# Designing a minibinder against a Pseudomonas DUF2845 protein

The binder covers a mixed surface on a DUF2845 domain-containing protein from an unclassified Pseudomonas. On one side, a helix displays an exposed phenylalanine among charged residues. Beside it lie strands and loops bearing arginines, glutamates and a glutamine. The binder, 77 residues long, meets this surface with its second and third helices.

Target sequence: MSRSLTCAILTLTVLLTSPAQASTMRCGSQLISVGDHAFEVERKCGTPVSQAVIGSKESFSGNYRYSEQVRIEEWIYGPDHGMYRYLRFEGGRLIRIDSKRGQ

Starting binder: QSFSPEDQRLIQFLLELLRELRREYGYSPSPEGEGYSSDDRAFAEYALRQYRRRNPGPVDRDSLRRFTEREYRQLQQ

Co-folded model of the target and the binder:
Amino acid sequence: MSRSLTCAILTLTVLLTSPAQASTMRCGSQLISVGDHAFEVERKCGTPVSQAVIGSKESFSGNYRYSEQVRIEEWIYGPDHGMYRYLRFEGGRLIRIDSKRGQ
Amino acid sequence: QSFSPEDQRLIQFLLELLRELRREYGYSPSPEGEGYSSDDRAFAEYALRQYRRRNPGPVDRDSLRRFTEREYRQLQQ
Repeated sequence: MSRSLTCAILTLTVLLTSPAQASTMRCGSQLISVGDHAFEVERKCGTPVSQAVIGSKESFSGNYRYSEQVRIEEWIYGPDHGMYRYLRFEGGRLIRIDSKRGQ
Repeated sequence: QSFSPEDQRLIQFLLELLRELRREYGYSPSPEGEGYSSDDRAFAEYALRQYRRRNPGPVDRDSLRRFTEREYRQLQQ
């Protein structure tokens, strides 16, 4: 079979292996969303199993009138039925939620 | 997640700070006058836990105050 079939199979495989990402996460009867403050996340979801400052970045606001260094944090929740949730915070705001099955 | 007697005193200190911050940002105090809302206590407890995680050792109240003010302002954005 031609190289075209091989390329199509490889392309499909890559799409099927994409990392899981979500804009919301359920914590009991409540939901958190990207954009929520870390206080609201902890209030709804409880204490994560891991919290770490993993870096910082420069952030600009307004019409570039000033910039500031903002903390980058990773919070980990789980395991829940073998799943871990990785929450990225920038400047205290939830930016991304990733899920990963544990070993 | 019980709080020690020292932590309970620090939480009271933070509750008074939050009362001042709400006035500064133009929020009205509670109309019932019961002191502090459950949200204020939850935030004060959150702030103390996050502060201690980042700053092991004896608590410097001025440093704790500045940390709590920064977290509060970020929450208001």

All structures and binding effects described here are computed, and none is measured. Each round makes one or two swaps in the binder, building on the best design so far, and is judged against that design.

## Round 1: positions 42 and 74

The swaps are p.Ala42Asp in helix 2 and p.Gln74Leu in helix 3. Binder Ala42 rests against target Phe39, and binder Gln74 makes a backbone hydrogen bond to target Arg93.

The variant ranks about level with the starting design, which stays. Both contacts survive, and binder Leu75 also reaches target Glu40. A backbone bond needs no particular side chain, which may explain the tolerance at position 74.

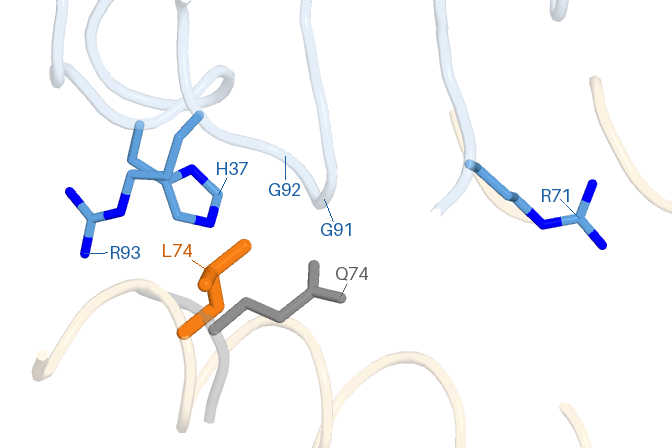
The p.Gln74Leu swap near target His37, Arg71 and Arg93, with the old side chain gray, the new one orange and target residues blue. Only one of the repeated predictions is pictured each time, with dashes for its possible hydrogen bonds; the description keeps to bonds found in a majority of the models.

## Round 2: position 46

In helix 2, p.Tyr46Ile replaces a ring that lies across target Ala38, Phe39 and Glu42.

Predicted affinity is lower, and the swap is dropped. The complex cannot be modelled with confidence, so the new contacts are unknown. A short, branched isoleucine probably cannot cover the same stretch of target helix.

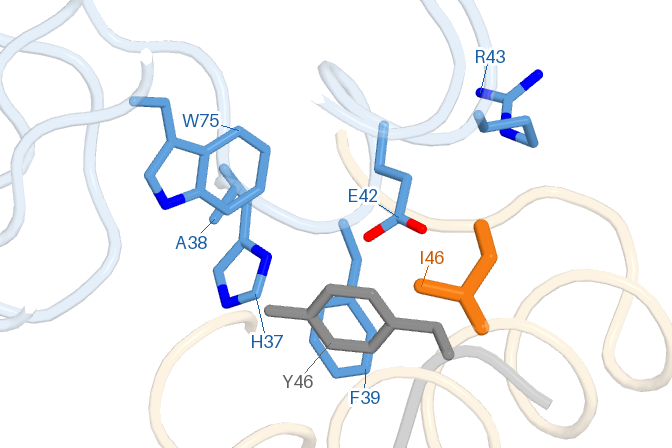
Position 46 with p.Tyr46Ile, beside target Ala38, Phe39 and Glu42.

## Round 3: position 54

The swap p.Arg54Leu changes a helix 2 residue that forms a salt bridge with target Glu73 but also sits near the positive charge of target Arg71.

This variant is a far better predicted binder and becomes the best design so far. Leu54 packs against target Arg71, while binder Arg53 loses its hydrogen bond to target Gln51. Leucine likely helps by removing the repulsion and lying against the nonpolar stem of the target's arginine, which seems to outweigh the lost salt bridge.

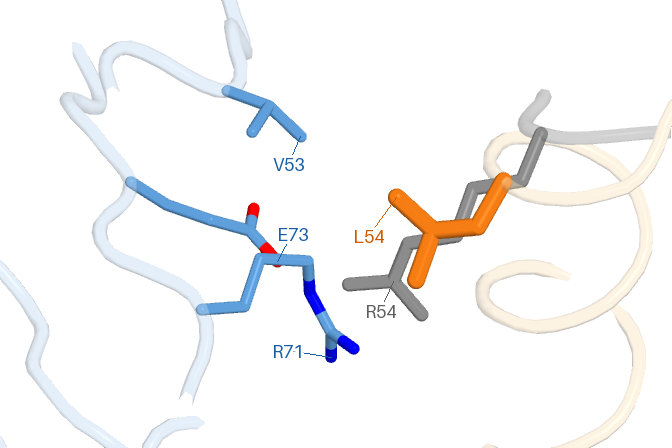
The p.Arg54Leu swap with target Val53, Arg71 and Glu73.

## Round 4: positions 43 and 46

Two helix 2 rings change together, through p.Phe43Lys and p.Tyr46Lys. Binder Phe43 touches target Phe39, and binder Tyr46 now covers target His37, Ala38, Phe39 and Glu42.

The pair comes out far behind in the prediction and is discarded. No reliable placement of the binder emerges. Flexible, charged lysines are probably poor substitutes for rings around target Phe39, though their separate effects are unknown.

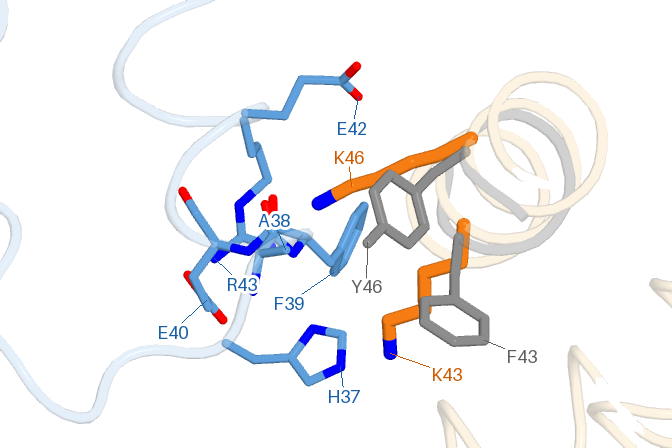
The p.Tyr46Lys and p.Phe43Lys variant laid onto the earlier design's pose, near target His37, Phe39 and Glu42.

## Round 5: position 46

With p.Tyr46Met, the binder tyrosine spanning target His37, Ala38, Phe39 and Glu42 gives way to a flexible, nonpolar chain.

The variant is predicted to bind much more weakly, so tyrosine stays. The binding geometry is again uncertain. Taken with the isoleucine result, this suggests that the site needs a broad, flat ring and that hydrophobicity alone is insufficient.

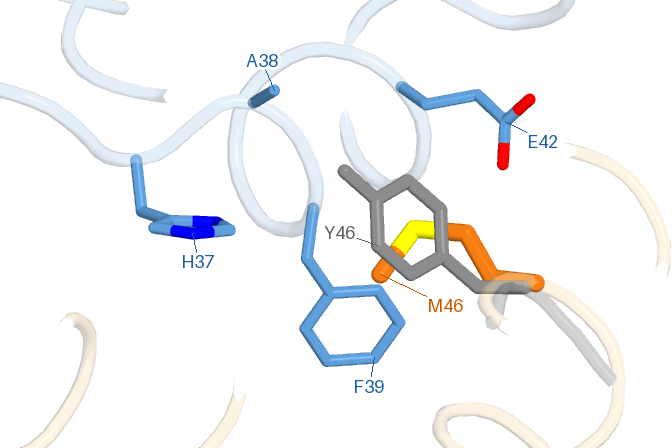
The p.Tyr46Met variant overlaid on the earlier design's pose, with target His37, Ala38, Phe39 and Glu42.

## Round 6: position 49

Binder Arg49, in helix 2, forms a salt bridge with target Glu42. The swap is p.Arg49Val.

The design ranks lower and is set aside. Val49 makes no lasting contact with the target. Losing the charge pair is the likely cost, and valine is also less suited to a helix than arginine.

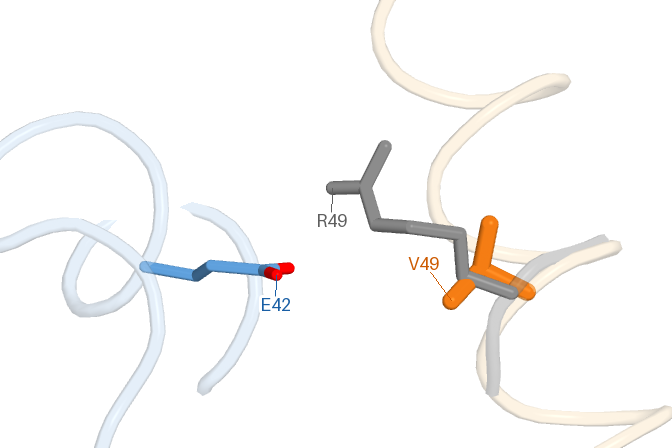
The p.Arg49Val swap opposite target Glu42.

## Round 7: position 54

Here p.Leu54Gln puts a neutral, polar side chain in place of the helix 2 leucine that lies against target Arg71.

Predicted affinity is far lower, and leucine is retained. Gln54 touches target Val53 instead of Arg71. Binder Gln50 and Arg53 gain hydrogen bonds to target Gln51, but binder Arg53 loses its salt bridge to target Glu73. Since glutamine is also uncharged, leucine's advantage probably includes its nonpolar fit as well as relief from repulsion.

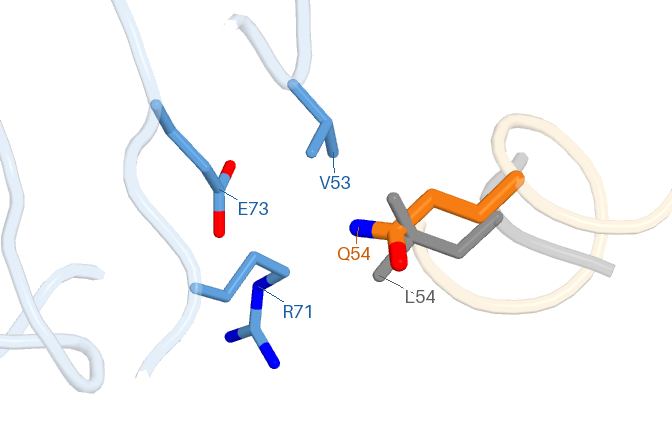
The p.Leu54Gln swap among target Val53, Arg71 and Glu73.

## Round 8: positions 46 and 75

This round combines p.Tyr46Trp in helix 2 with p.Leu75Tyr in helix 3. Binder Tyr46 covers target His37, Ala38, Phe39 and Glu42, while binder Leu75 touches target His37 and Phe39.

The pair comes out ahead in the prediction, and both swaps join Leu54 in the best design so far. Trp46 packs on target His37, Ala38 and Phe39 and hydrogen-bonds to target Glu42, whose salt bridge with binder Arg49 disappears. Tyr75 keeps the leucine's partners. More aromatic surface and the new hydrogen bond plausibly help, but neither swap can be credited alone.

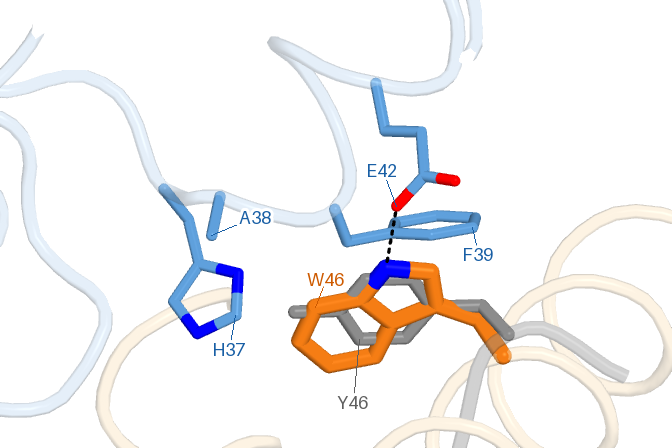
The p.Tyr46Trp swap against target His37, Ala38, Phe39 and Glu42.

## Round 9: position 42

The swap p.Ala42Asp returns on its own, at the helix 2 alanine touching target Phe39.

Predicted affinity is essentially unchanged, so alanine stays. Asp42 touches the same target ring. As in round 1, the position accepts a small charged residue, perhaps because the charge can remain exposed to water.

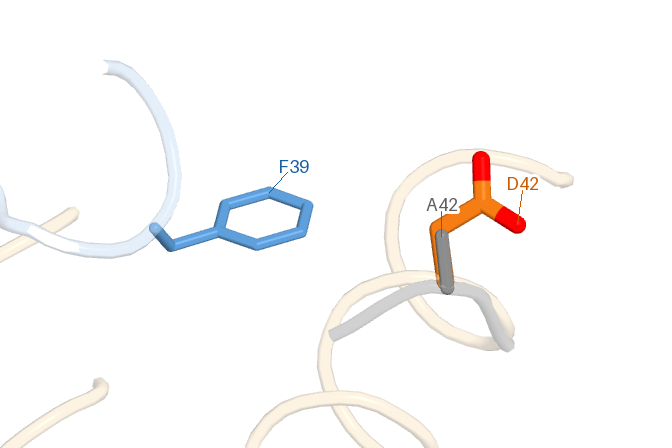
The p.Ala42Asp swap next to target Phe39.

## Round 10: positions 43 and 54

Both p.Phe43Leu and p.Leu54Trp fall in helix 2. Binder Phe43 leans on target Phe39, and binder Leu54 on target Arg71.

The result is a much poorer predicted binder and is not kept. Leu43 still touches target Phe39, and Trp54 spreads over target Ala52, Val53, Arg71 and Glu73. Binder Arg53 gains a hydrogen bond to target Gln51, but two salt bridges vanish: binder Arg53 to target Glu73, and binder Glu71 to target Arg71. The bulky tryptophan may disrupt these pairs, although losing the ring at position 43 could also contribute.

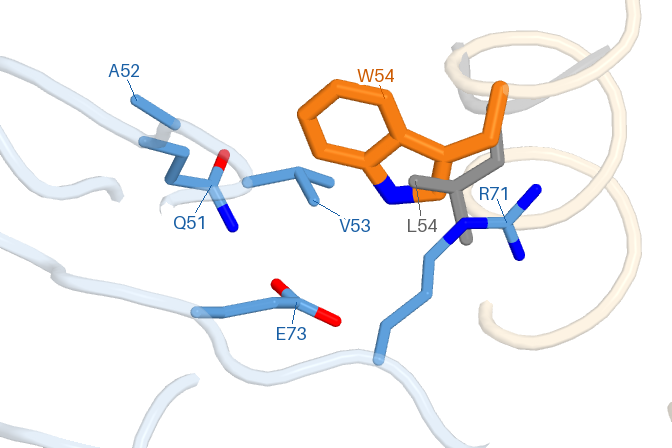
The p.Leu54Trp swap with target Ala52, Val53, Arg71 and Glu73.

## Round 11: positions 50 and 67

The swaps are p.Gln50Asp in helix 2 and p.Phe67Leu in helix 3. Binder Gln50 only grazes target Glu42 and Gln51, and binder Phe67 just brushes target Arg71.

This design ranks lower, and neither swap is carried forward. Asp50 forms a salt bridge with target Arg71 but sits close to the negative target Glu73. Leu67 remains marginal to the interface. Repulsion may offset the new bridge, or the smaller residue at 67 may weaken the binder's own packing.

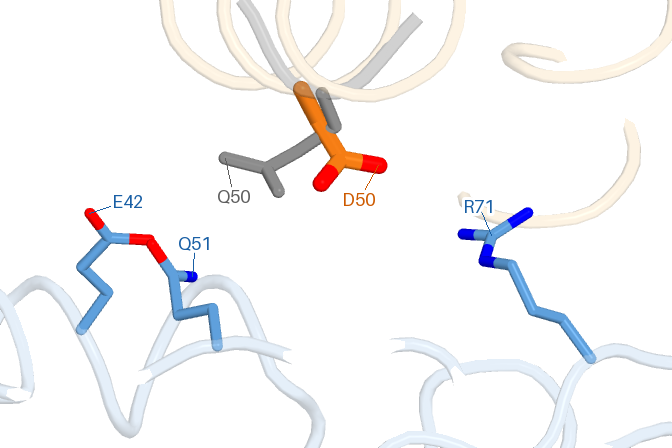
The p.Gln50Asp swap near target Glu42, Gln51 and Arg71.

## Round 12: positions 53 and 75

Two acidic residues enter with p.Arg53Glu and p.Tyr75Asp. In helix 2, binder Arg53 packs on target Gln51 and pairs with target Glu73. In helix 3, binder Tyr75 lies against target His37 and Phe39.

The variant is predicted to bind far more weakly and is dropped. Its position on the target is unresolved. Glu53 would face a like charge, and Asp75 would strip away aromatic packing, so either could be responsible.

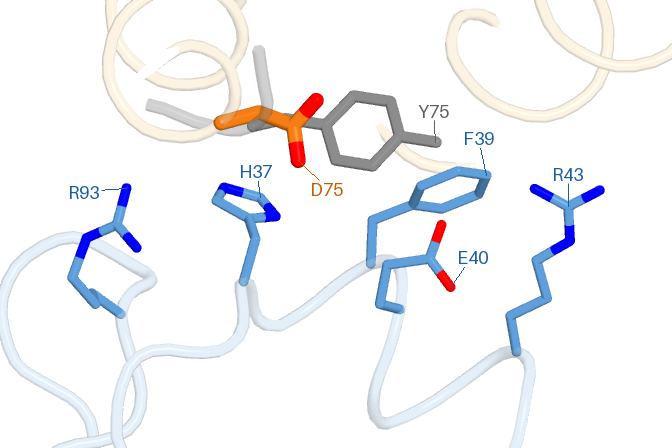
The p.Tyr75Asp swap, with the variant laid onto the earlier design's pose, near target His37, Phe39 and Arg93.

## Round 13: position 71

The swap p.Glu71Thr shortens a helix 3 side chain. Binder Glu71 packs on target His37, hydrogen-bonds to it through both backbone and side chain, and forms a salt bridge with target Arg71.

Threonine comes out behind in the prediction, so glutamate remains. Thr71 preserves the hydrogen bonds but loses the packing and the salt bridge, while binder Phe43 picks up contact with target His37. Glutamate's reach and charge probably let it serve both partners at once.

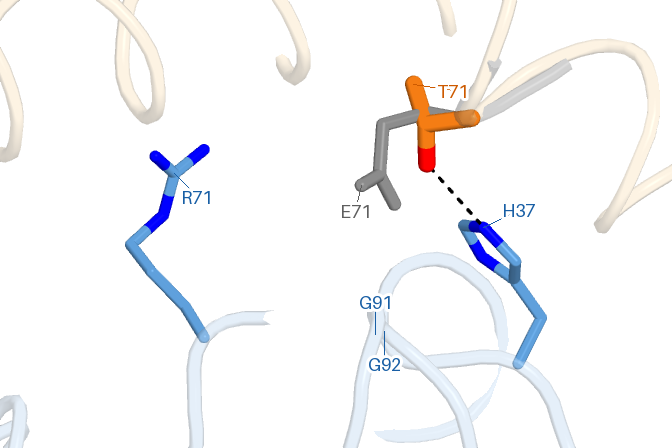
The p.Glu71Thr swap beside target His37 and Arg71.

## Round 14: positions 43 and 74

This round pairs p.Phe43Gln in helix 2 with p.Gln74Arg in helix 3. Binder Phe43 contacts target Phe39, and binder Gln74 hydrogen-bonds to target Arg93 through backbone and side chain.

The variant ranks far lower and is discarded. Gln43 still meets target Phe39. Arg74 keeps the backbone bond but loses the side-chain one, pairs with target Glu68 and touches target Gly91. Position 74 tolerates leucine in round 1, so suspicion falls on the missing ring at 43, but a separate cost from arginine cannot be excluded.

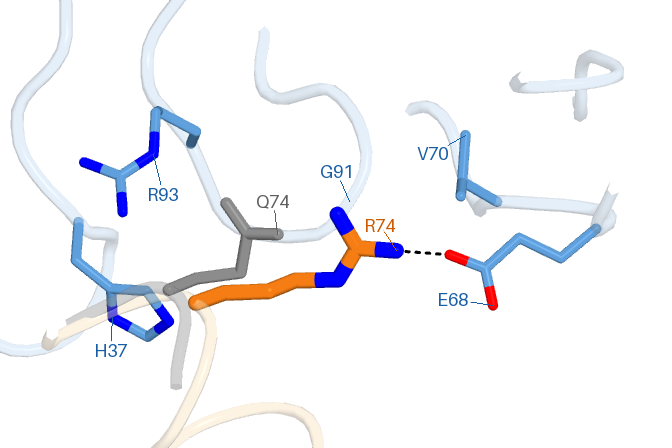
The p.Gln74Arg swap with target Glu68, Gly91 and Arg93.

## Round 15: position 2

The swap p.Ser2Asn sits in the binder's N-terminal loop, where serine has no persistent target contact.

The prediction shows no real difference, and serine stays. Asn2 is likewise clear of the target, as expected for a polar exchange away from the interface. Binder Phe43 gains contact with target His37, without an evident link to the swap.

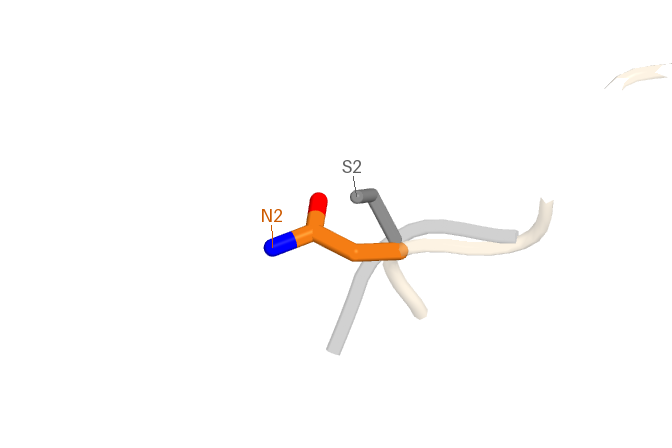
The p.Ser2Asn swap, with no target residue near enough to be drawn.

## Round 16: position 38

In helix 2, p.Ser38Pro replaces a serine that does not consistently touch the target.

The two designs rank about equally, and the swap is not adopted. Pro38 makes no regular target contact either. Proline often disrupts helices, but this position precedes the helix's interface residues and may be early enough to accommodate it.

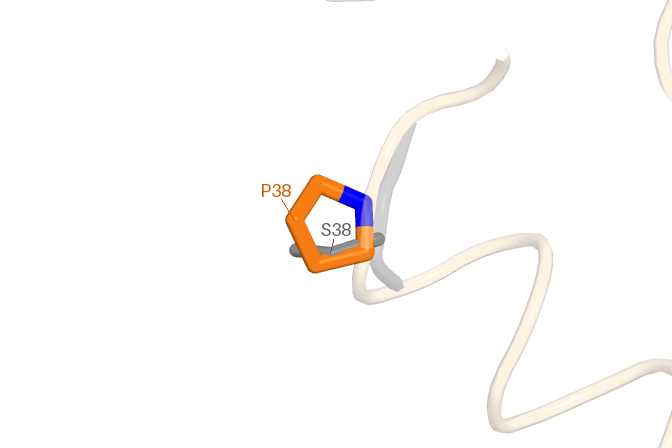
The p.Ser38Pro swap, with no target residue in drawing range.

## Round 17: positions 70 and 74

Helix 3 receives p.Arg70Trp and p.Gln74Glu. Binder Arg70 only skims target Glu68, while binder Gln74 hydrogen-bonds to target Arg93.

Predicted affinity is about the same, so the best design so far stands. Trp70 packs on target Glu68 and Val70 and hydrogen-bonds to the backbone of target Gly91. Glu74 keeps the backbone bond and forms a salt bridge with target Arg93, and binder Phe43 touches target His37. These added contacts do not explain the flat result.

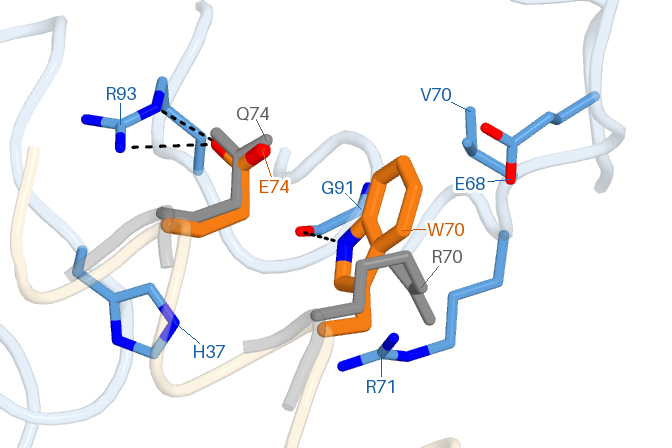
The p.Arg70Trp and p.Gln74Glu swaps near target Glu68, Val70, Gly91 and Arg93.

## Round 18: positions 46 and 75

The swaps are p.Trp46Tyr in helix 2 and p.Tyr75Val in helix 3. Both outgoing rings touch target His37 and Phe39, and binder Trp46 also covers target Ala38 and hydrogen-bonds to target Glu42.

The variant is a poorer predicted binder, and both rings are retained. Tyr46 packs on all four target residues without that hydrogen bond, and Val75 reaches only target His37. Binder Arg49 regains its bridge to target Glu42, and binder Gln74 adds hydrogen bonds to target His37 and the Gly91 backbone. Binder Glu71 loses its backbone bond to target His37. Thinner coverage of target Phe39 is a plausible cause, though the two swaps cannot be separated.

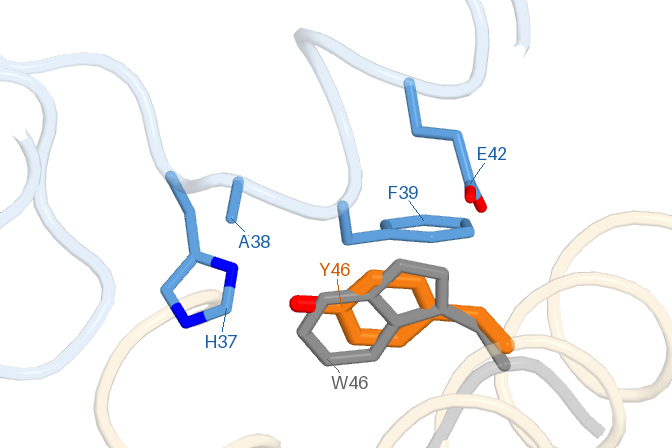
The p.Trp46Tyr swap with target His37, Ala38, Phe39 and Glu42.

## The resulting design

The overall best is the round 8 design, carrying p.Tyr46Trp, p.Arg54Leu and p.Leu75Tyr. It is predicted to bind far more tightly than the starting binder, and its interface is modelled with confidence.

Final binder: QSFSPEDQRLIQFLLELLRELRREYGYSPSPEGEGYSSDDRAFAEWALRQYRRLNPGPVDRDSLRRFTEREYRQYQQ

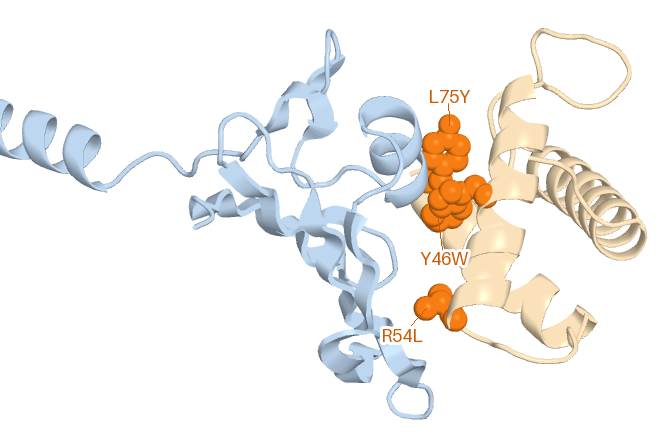
The whole final complex, with the target pale blue, the binder pale orange and side chains that differ from the start as orange spheres.

## What this target wants from a binder

The predictions favor aromatic side chains around target His37 and Phe39, supplied by binder Phe43, Trp46 and Tyr75. The evidence for a ring is clearest at position 46, where isoleucine and methionine each lower predicted affinity. Every variant lacking Phe43 ranks far lower, though each carries a second swap. Trp46 and Tyr75 are supported as a pair.

Against target Arg71, the predictions favor a medium-sized nonpolar residue at binder position 54, where leucine far outranks arginine and glutamine. They also favor binder Glu71, which reaches target His37 and Arg71, and, less directly, binder Arg53 opposite target Glu73. Binder Arg49 appears useful alongside Tyr46, but its salt bridge is absent from the final design. Binder Asp39 pairs with target Arg43 and is untested.

Binder positions 2, 38, 42, 70 and 74 accept some swaps without predicted gain. The changes to avoid are those that remove rings near target Phe39, bring a like charge close to target Arg71 or Glu73, or add bulk at the expense of existing salt bridges.